The starting design was a 124-residue nanobody set against large ribosomal subunit protein uL14, with its three CDR loops spread over a patch of strands and the loops bordering it. All structures and binding outcomes described here were computed, and none was measured.

Target sequence: MKAISVNPSKGIQTGSIIRCIDNTGAKKLEVIAVRGFKGIRKRHPSAGVGGVVICAVKSGDQKIKHEIVKAVVVTQKKEFLRANGVRIKFPENTAVLIQDNMEPRGKLIKGMIAKEVVERFPMIGKIASTII

Starting nanobody: QVQLQESGGGLVQPGSSLRLSCAASGFTNDDYSMHWVRQAPGKGPEWVSSIFLGGDYTNYATSVKGRFSISRDNPSKTLYLQMNSLRPEDSAVYYCAANTISTVYDPDNRYAYRGQGTQVTVSS

Structure prediction before any mutation:
């Protein structure tokens, strides 16, 4: 897994509710831990685009509701600066579910994802319809 | 390979307490969740409680909230379910289950790893 080419500003923390945009059946996710973060002494750990979070599925299909899942943040509302100098933000915070081998759990993504996600998770890029 | 074994079930009177245990082995990392699921005769599986082992997250079905408590002993990796104020409707076979990094997700079997179960019977 390749590190993303920019450090996006982080705005998603434990307790955040984010929308799942793949076809796994999960709709709303509650972030319960942040894992794409290497530091052990942060008081307010948070995630941004390309970050790995652990979530509880709060709403969705009966088959997946109440599961504890891994997800990658694929868009964020908080603006960040890209390496080419362009500033970007998305209309909402969204994520897609992944398995422990970092492959996507679903087969289809219903929305846009940031290109920085594809840099770190090429397999997510293969199922994305719109990469911004 | 992941192995799970439940114990601690029995026959008790309403209002009694029981503590279920689940011995777990075979995990390759600590980023996983454990769950209690129960199944009464003639009914489908019912989710009871979950714990995430990498943090301070627990959750409970509405029917058991306030009466049941899920916990884990980190050194031994043993999962517990403390069941207080037991009612006849709590009678079921109780299973522990894990959702681990190395398991292939199976949408027809929501909990890929589970033990043999332990019977809890609450009757007057």
């Amino acid at each position: 897994m390749k590190a993303i080419s920019v450090n996006p500003s982080k705005g998603i923390q434990t307790g955040s509710i984010i929308r799942c945009i793949d076809n796994t059946g999960a709709k709303k996710l509650e972030v319960i831990a942040v894992r794409g973060f290497k530091g052990i002494r942060k008081r307010h750990p948070s995630a941004g685009v390309g970050g790995v979070v652990i979530c509880a599925v709060k709403s969705g299909d009966q088959k997946i509701k109440h599961e504890i899942v891994k997800a990658v943040v694929v868009t964020q509302k908080k603006e960040f600066l890209r390496a080419n100098g362009v500033r970007i933000k998305f209309p909402e915070n969204t994520a897609v579910l992944i398995q422990d081998n970092m492959e996507p759990r679903g087969k289809l993504i219903k929305g846009m994802i940031a290109k920085e996600v594809v840099e770190r998770f090429p397999m997510i890029g293969k199922i994305a319809s719109t990469i911004i | 390979q992941v192995q799970l074994q439940e114990s601690g079930g029995g026959l008790v009177q309403p209002g009694s307490s029981l503590r279920l245990s689940c011995a777990a082995s075979g995990f390759t990392n600590d980023d996983y969740s454990m769950h209690w699921v129960r199944q009464a005769p003639g009914k489908g599986p019912e989710w009871v409680s979950s714990i995430f082992l990498g943090g301070d997250y627990t959750n409970y079905a509405t029917s058991v909230k306030g009466r049941f408590s899920i916990s884990r002993d980190n050194p031994s990796k043993t999962l517990y379910l403390q069941m207080n104020s037991l009612r006849p409707e709590d009678s079921a076979v109780y299973y522990c289950a894990a959702n681990t990094i190395s398991t292939v997700y199976d949408p027809d079997n929501r909990y890929a790893y589970r033990g043999q179960g332990t019977q809890v019977t609450v009757s007057s």

Numbering runs sequentially along each chain, without an antibody scheme. In the starting model, binder Ser33, Phe52 and Tyr57 together covered a hydrophobic patch formed by target Ile32, Ala33, Ile54, Ala56 and Ile68. Beside it, binder Asp31 formed salt bridges with target Arg35 and Lys70, while framework Trp47 rested on target His66. In CDR3, Ile101 lay against target Lys70 and Asp100, and Arg110 hydrogen-bonded to the backbone of target Gln62, Lys63 and Lys65.

Given Y57W and R110D, the nanobody was predicted to bind worse than the start. Trp57 kept the tyrosine's packing and added a hydrogen bond to target Glu30, but Asp110 lost hold of the target loop. Aspartate cannot donate hydrogen bonds to backbone carbonyls as arginine does, a plausible cause, although the edits were not separated.

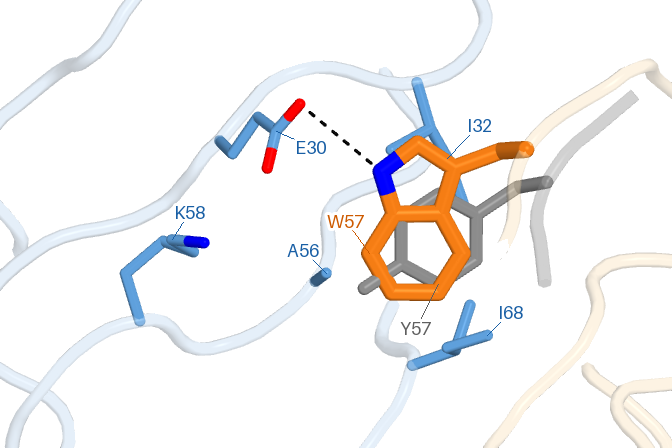
Y57W near target Glu30, Ile32 and Ile68, with the old side chain gray, the new one orange and target residues blue. Here and below, any dashes link polar atoms that lie close in one sampled model; only those that persist from model to model count as bonds in the text.

Predicted binding, given T103N and Y105D in CDR3, stayed about level. Binder position 103 lost a marginal contact with target Gln99, and position 105 left target Arg105 to graze Gln99. Elsewhere, binder Asn99 gained a hydrogen bond to target Glu67 and binder Ser102 settled against target Asp100, perhaps offsetting the losses. The start remained the best design so far.

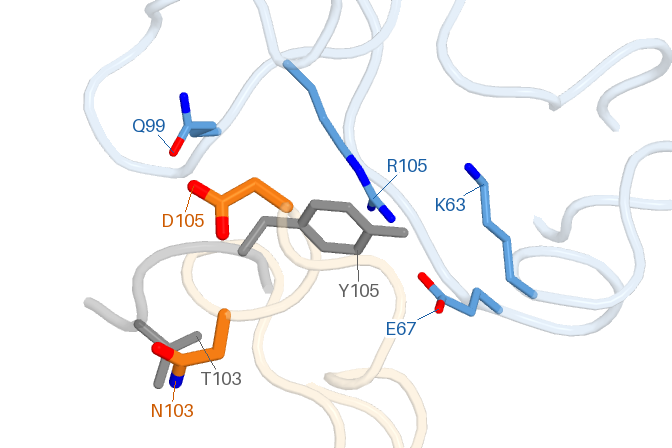
T103N and Y105D with target Glu67, Gln99 and Arg105.

The next mutant carried D31Y in CDR1. Predicted affinity worsened sharply, and the nanobody could not be placed reliably. Tyrosine is neutral, so the likely cost was the negative charge that had paired with target Arg35 and Lys70.

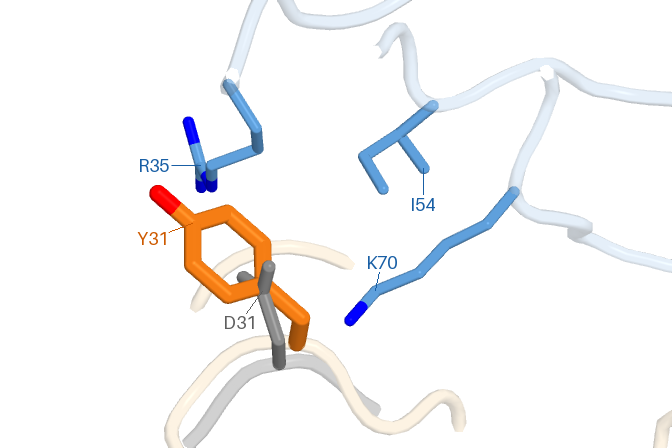
D31Y laid onto the earlier pose, beside target Arg35 and Lys70.

With G54I in CDR2, the nanobody was expected to bind worse. The glycine's backbone had hydrogen-bonded to target Arg35, whereas isoleucine only brushed that residue. A branched side chain may have disfavored the backbone shape that this bond required.

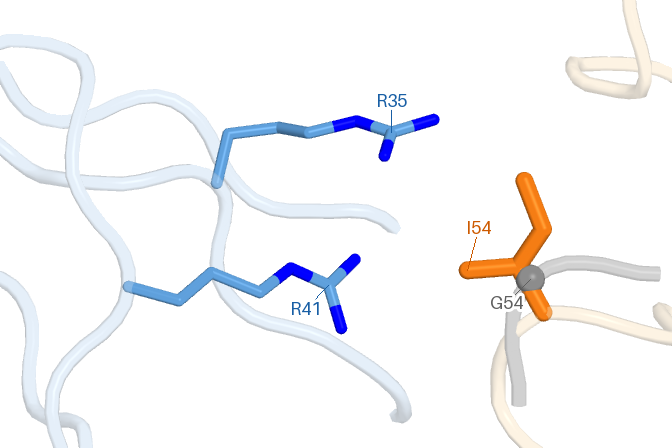
G54I with target Arg35 and Arg41.

Modelled binding, given D31E, held roughly steady. Glutamate packed less against target Arg35 and Lys70 but preserved the salt bridges, suggesting that charge mattered more here than side-chain length. The edit was not carried forward.

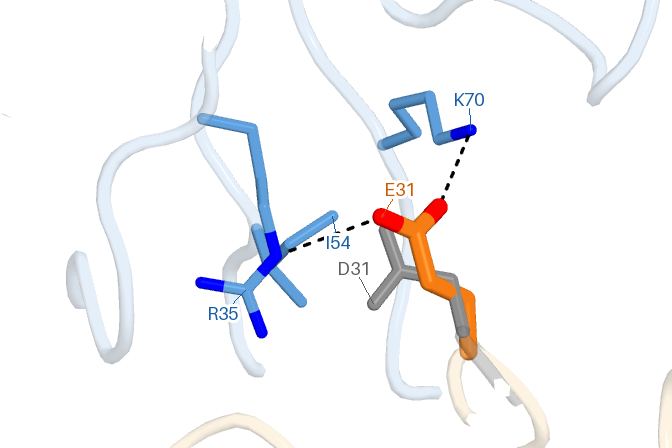
D31E with target Arg35, Ile54 and Lys70.

Next came I101K in CDR3. Computed affinity fell steeply, and no dependable pose emerged. The isoleucine had lain against target Lys70 and Asp100, so lysine may have spoiled that packing while bringing a positive charge close to another.

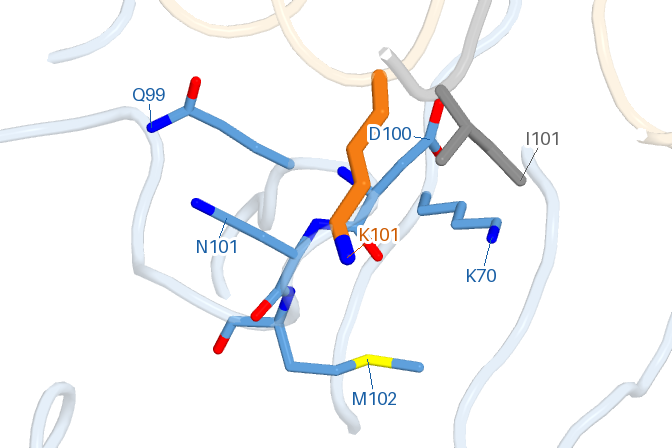
I101K laid onto the earlier pose, near target Lys70, Gln99 and Asp100.

Given F52M in CDR2, the nanobody was predicted to bind far worse. Phe52 had covered target Ile32, Ala33, Ile54 and Ile68, and with methionine the binding mode became uncertain. Methionine is also hydrophobic, which suggests that this patch called for the broad, rigid face of a ring.

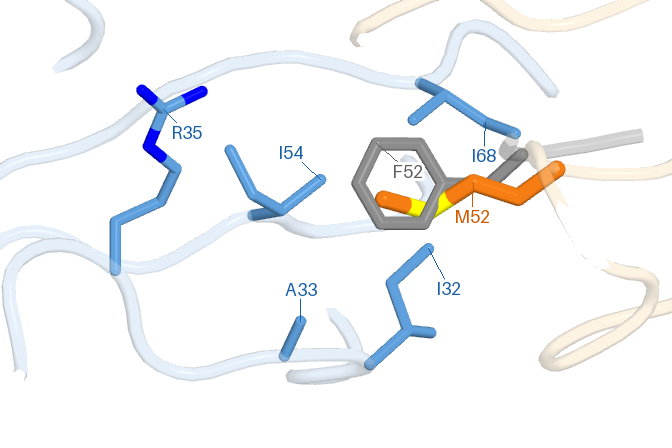
F52M with target Ile32, Ala33, Ile54 and Ile68.

Predicted binding, given S33P and R110I, dropped heavily, leaving no trustworthy pose. Proline could have distorted CDR1 where serine met target Ile68, and an isoleucine side chain cannot replace arginine's hydrogen bonds to the target loop. Either edit, or both, could have been responsible.

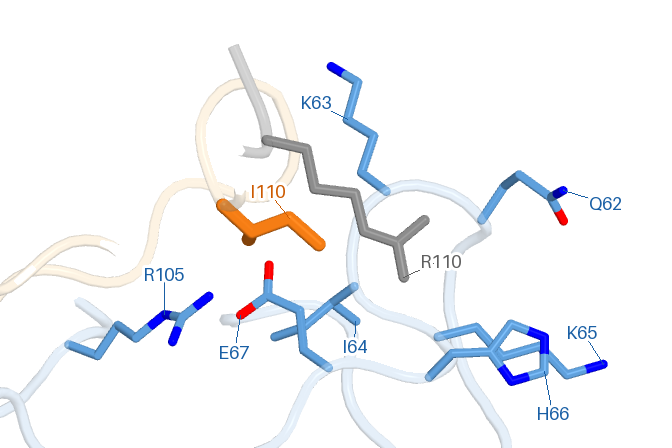
R110I laid onto the earlier pose, beside target Gln62, Lys63 and Lys65.

Another mutant carried S102G in CDR3. Predicted affinity improved. Serine had only grazed target Asp100, but glycine made a backbone-to-backbone hydrogen bond with it, perhaps because losing the side chain let the loop approach differently. Binder Ile101 gained packing against target Ile68, and binder Val104 took over from Tyr105 against target Arg105, although binder Arg110 lost its bonds to target Gln62 and Lys63. This became the best design so far.

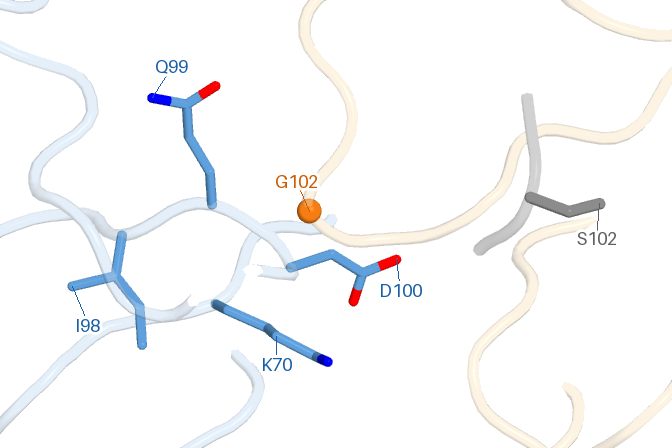
S102G near target Gln99 and Asp100, with the old binder laid onto the new pose.

With I101V and Y105P added, that design was expected to bind better still. Valine kept the isoleucine's contacts with target Ile54, Ile68 and Val69 and also reached Lys70. Proline lay against target Glu67, whereas the tyrosine had been left without a steady partner. Binder Arg110 regained its bond to target Gln62, while binder Phe52 slipped off target Ala33. A better-seated CDR3 could explain the gain, though neither edit can be credited alone. Both were kept.

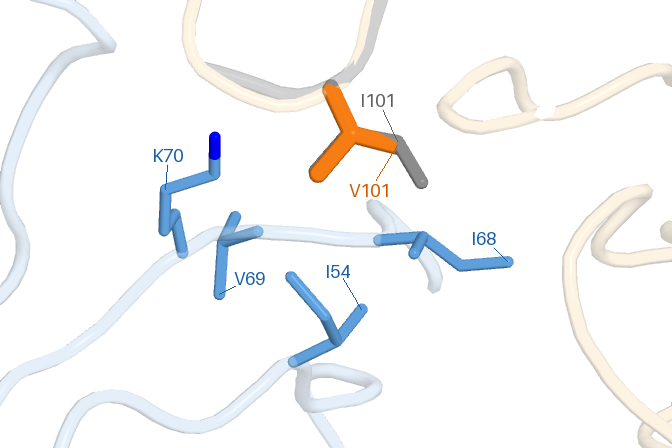
I101V with target Ile54, Ile68, Val69 and Lys70.

Modelled binding, given G102D, dropped far below that of the best design so far. Aspartate gained a salt bridge with target Lys70 and packed against Gln99 and Asp100, but the backbone hydrogen bond to Asp100 disappeared. The new contacts apparently could not repay the cost of fitting a side chain here.

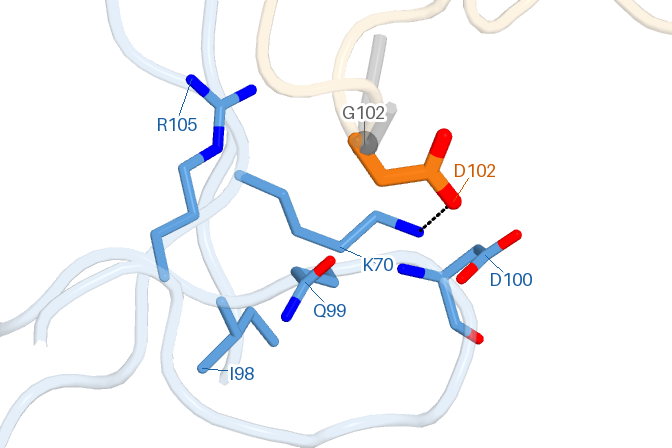
G102D with target Lys70, Gln99 and Asp100.

The following edit was D31N. Predicted affinity worsened greatly, and the nanobody's placement became unreliable. Asparagine is nearly the shape of aspartate but cannot form salt bridges with target Arg35 and Lys70. Taken with the tyrosine and glutamate mutants, this pointed to negative charge as the requirement at binder position 31.

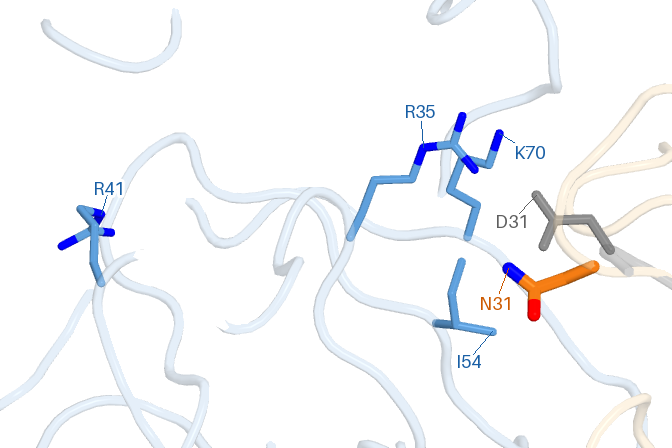
D31N with target Arg35, Arg41 and Lys70.

Given M34V in CDR1 and T100Q in CDR3, the nanobody was predicted to bind better. Binder position 34 had no steady target contact before or after, and binder position 100 still only skimmed target Asp100, so the contacts did not explain the gain. Both edits joined the best design so far.

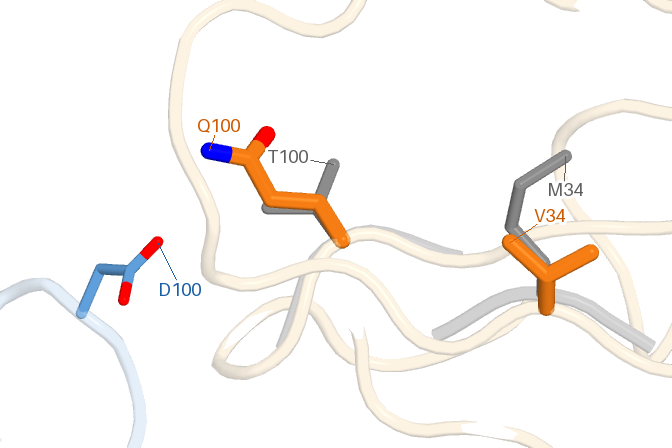
M34V and T100Q with target Asp100.

Computed binding, given G102H and R110Y, fell sharply. Histidine exchanged the backbone bond to target Asp100 for one to target Arg105, and tyrosine bonded to target Glu67 in place of arginine's grip on the loop backbone. Binder Val101 also left target Ile54, and binder Asp31 came near the like-charged target Asp100. The damage seemed spread across the interface and could not be assigned to one edit.

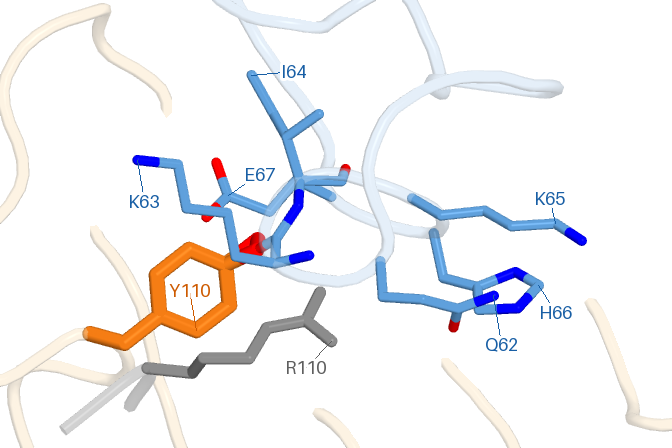
R110Y with target Gln62, Lys63, Lys65 and Glu67.

A further mutant combined S50G in CDR2 with G102L. Predicted affinity was much worse. Binder position 50 lost a faint contact with target His66, while Leu102 kept the backbone bond to target Asp100 and added packing there and on Lys70. Binder Tyr57 and Arg110 even gained polar contacts with target Lys58 and Glu67, respectively. These contacts did not account for the loss, which fitted a preference for glycine at position 102 but could also have come from S50G.

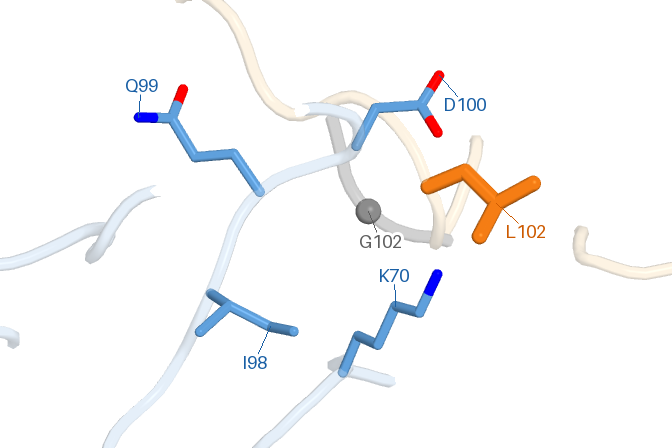
G102L with target Lys70, Ile98 and Asp100.

With S33I and Y57F, the nanobody was expected to bind far worse. Ile33 still touched target Ile68, and Phe57 kept the hydrophobic contacts but lost target Glu30. Binder Phe52 came off target Ile68, and binder Arg110 lost its bonds to target Gln62 and Lys65. Crowding by isoleucine or loss of the tyrosine hydroxyl may have shifted the fit.

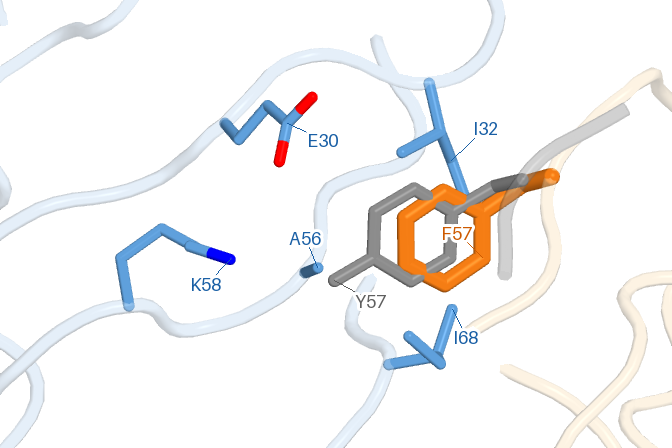
Y57F with target Glu30, Ile32, Ala56 and Ile68.

The best design overall carried M34V, T100Q, I101V, S102G and Y105P. It was predicted to bind far better than the start, and its interface was modelled with confidence.

Final nanobody: QVQLQESGGGLVQPGSSLRLSCAASGFTNDDYSVHWVRQAPGKGPEWVSSIFLGGDYTNYATSVKGRFSISRDNPSKTLYLQMNSLRPEDSAVYYCAANQVGTVPDPDNRYAYRGQGTQVTVSS

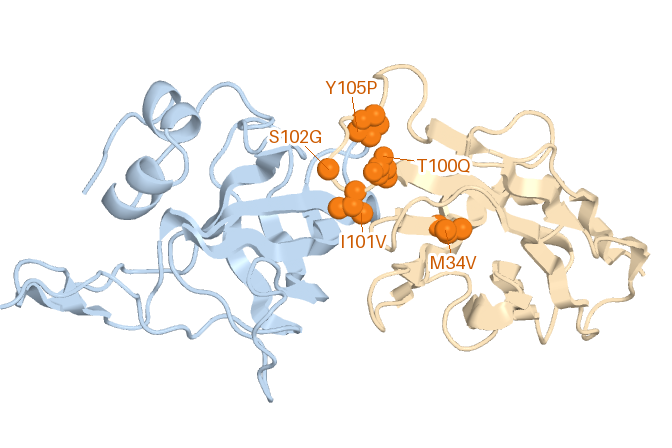
The whole final complex, with the target pale blue, the binder pale orange and side chains that differ from the start as orange spheres.

For this face of uL14, the predictions favored a hydrophobic center with polar anchors around it. Binder Phe52 and Tyr57 supplied aromatic cover for target Ile32 and Ile68, helped by a small Ser33, while Trp47 covered target His66. Binder position 31 needed an acid, aspartate or glutamate, facing target Arg35 and Lys70, of which Arg35 remained its partner in the final model. In CDR3, the favored arrangement was a compact hydrophobic Val101 on the target strands, Gly102 against the backbone of target Asp100, Val104 against target Gln99 and Arg105, Pro105 against target Glu67, and Arg110 bonding to the target loop from Gln62 to Lys65.

The predictions argued against neutralizing binder position 31, or placing methionine at 52, a bulky branched residue at 54, lysine at 101 or a side chain at 102. Every mutant that replaced Ser33, Tyr57 or Arg110 also fared worse, though always with another edit alongside, so those preferences were less certain.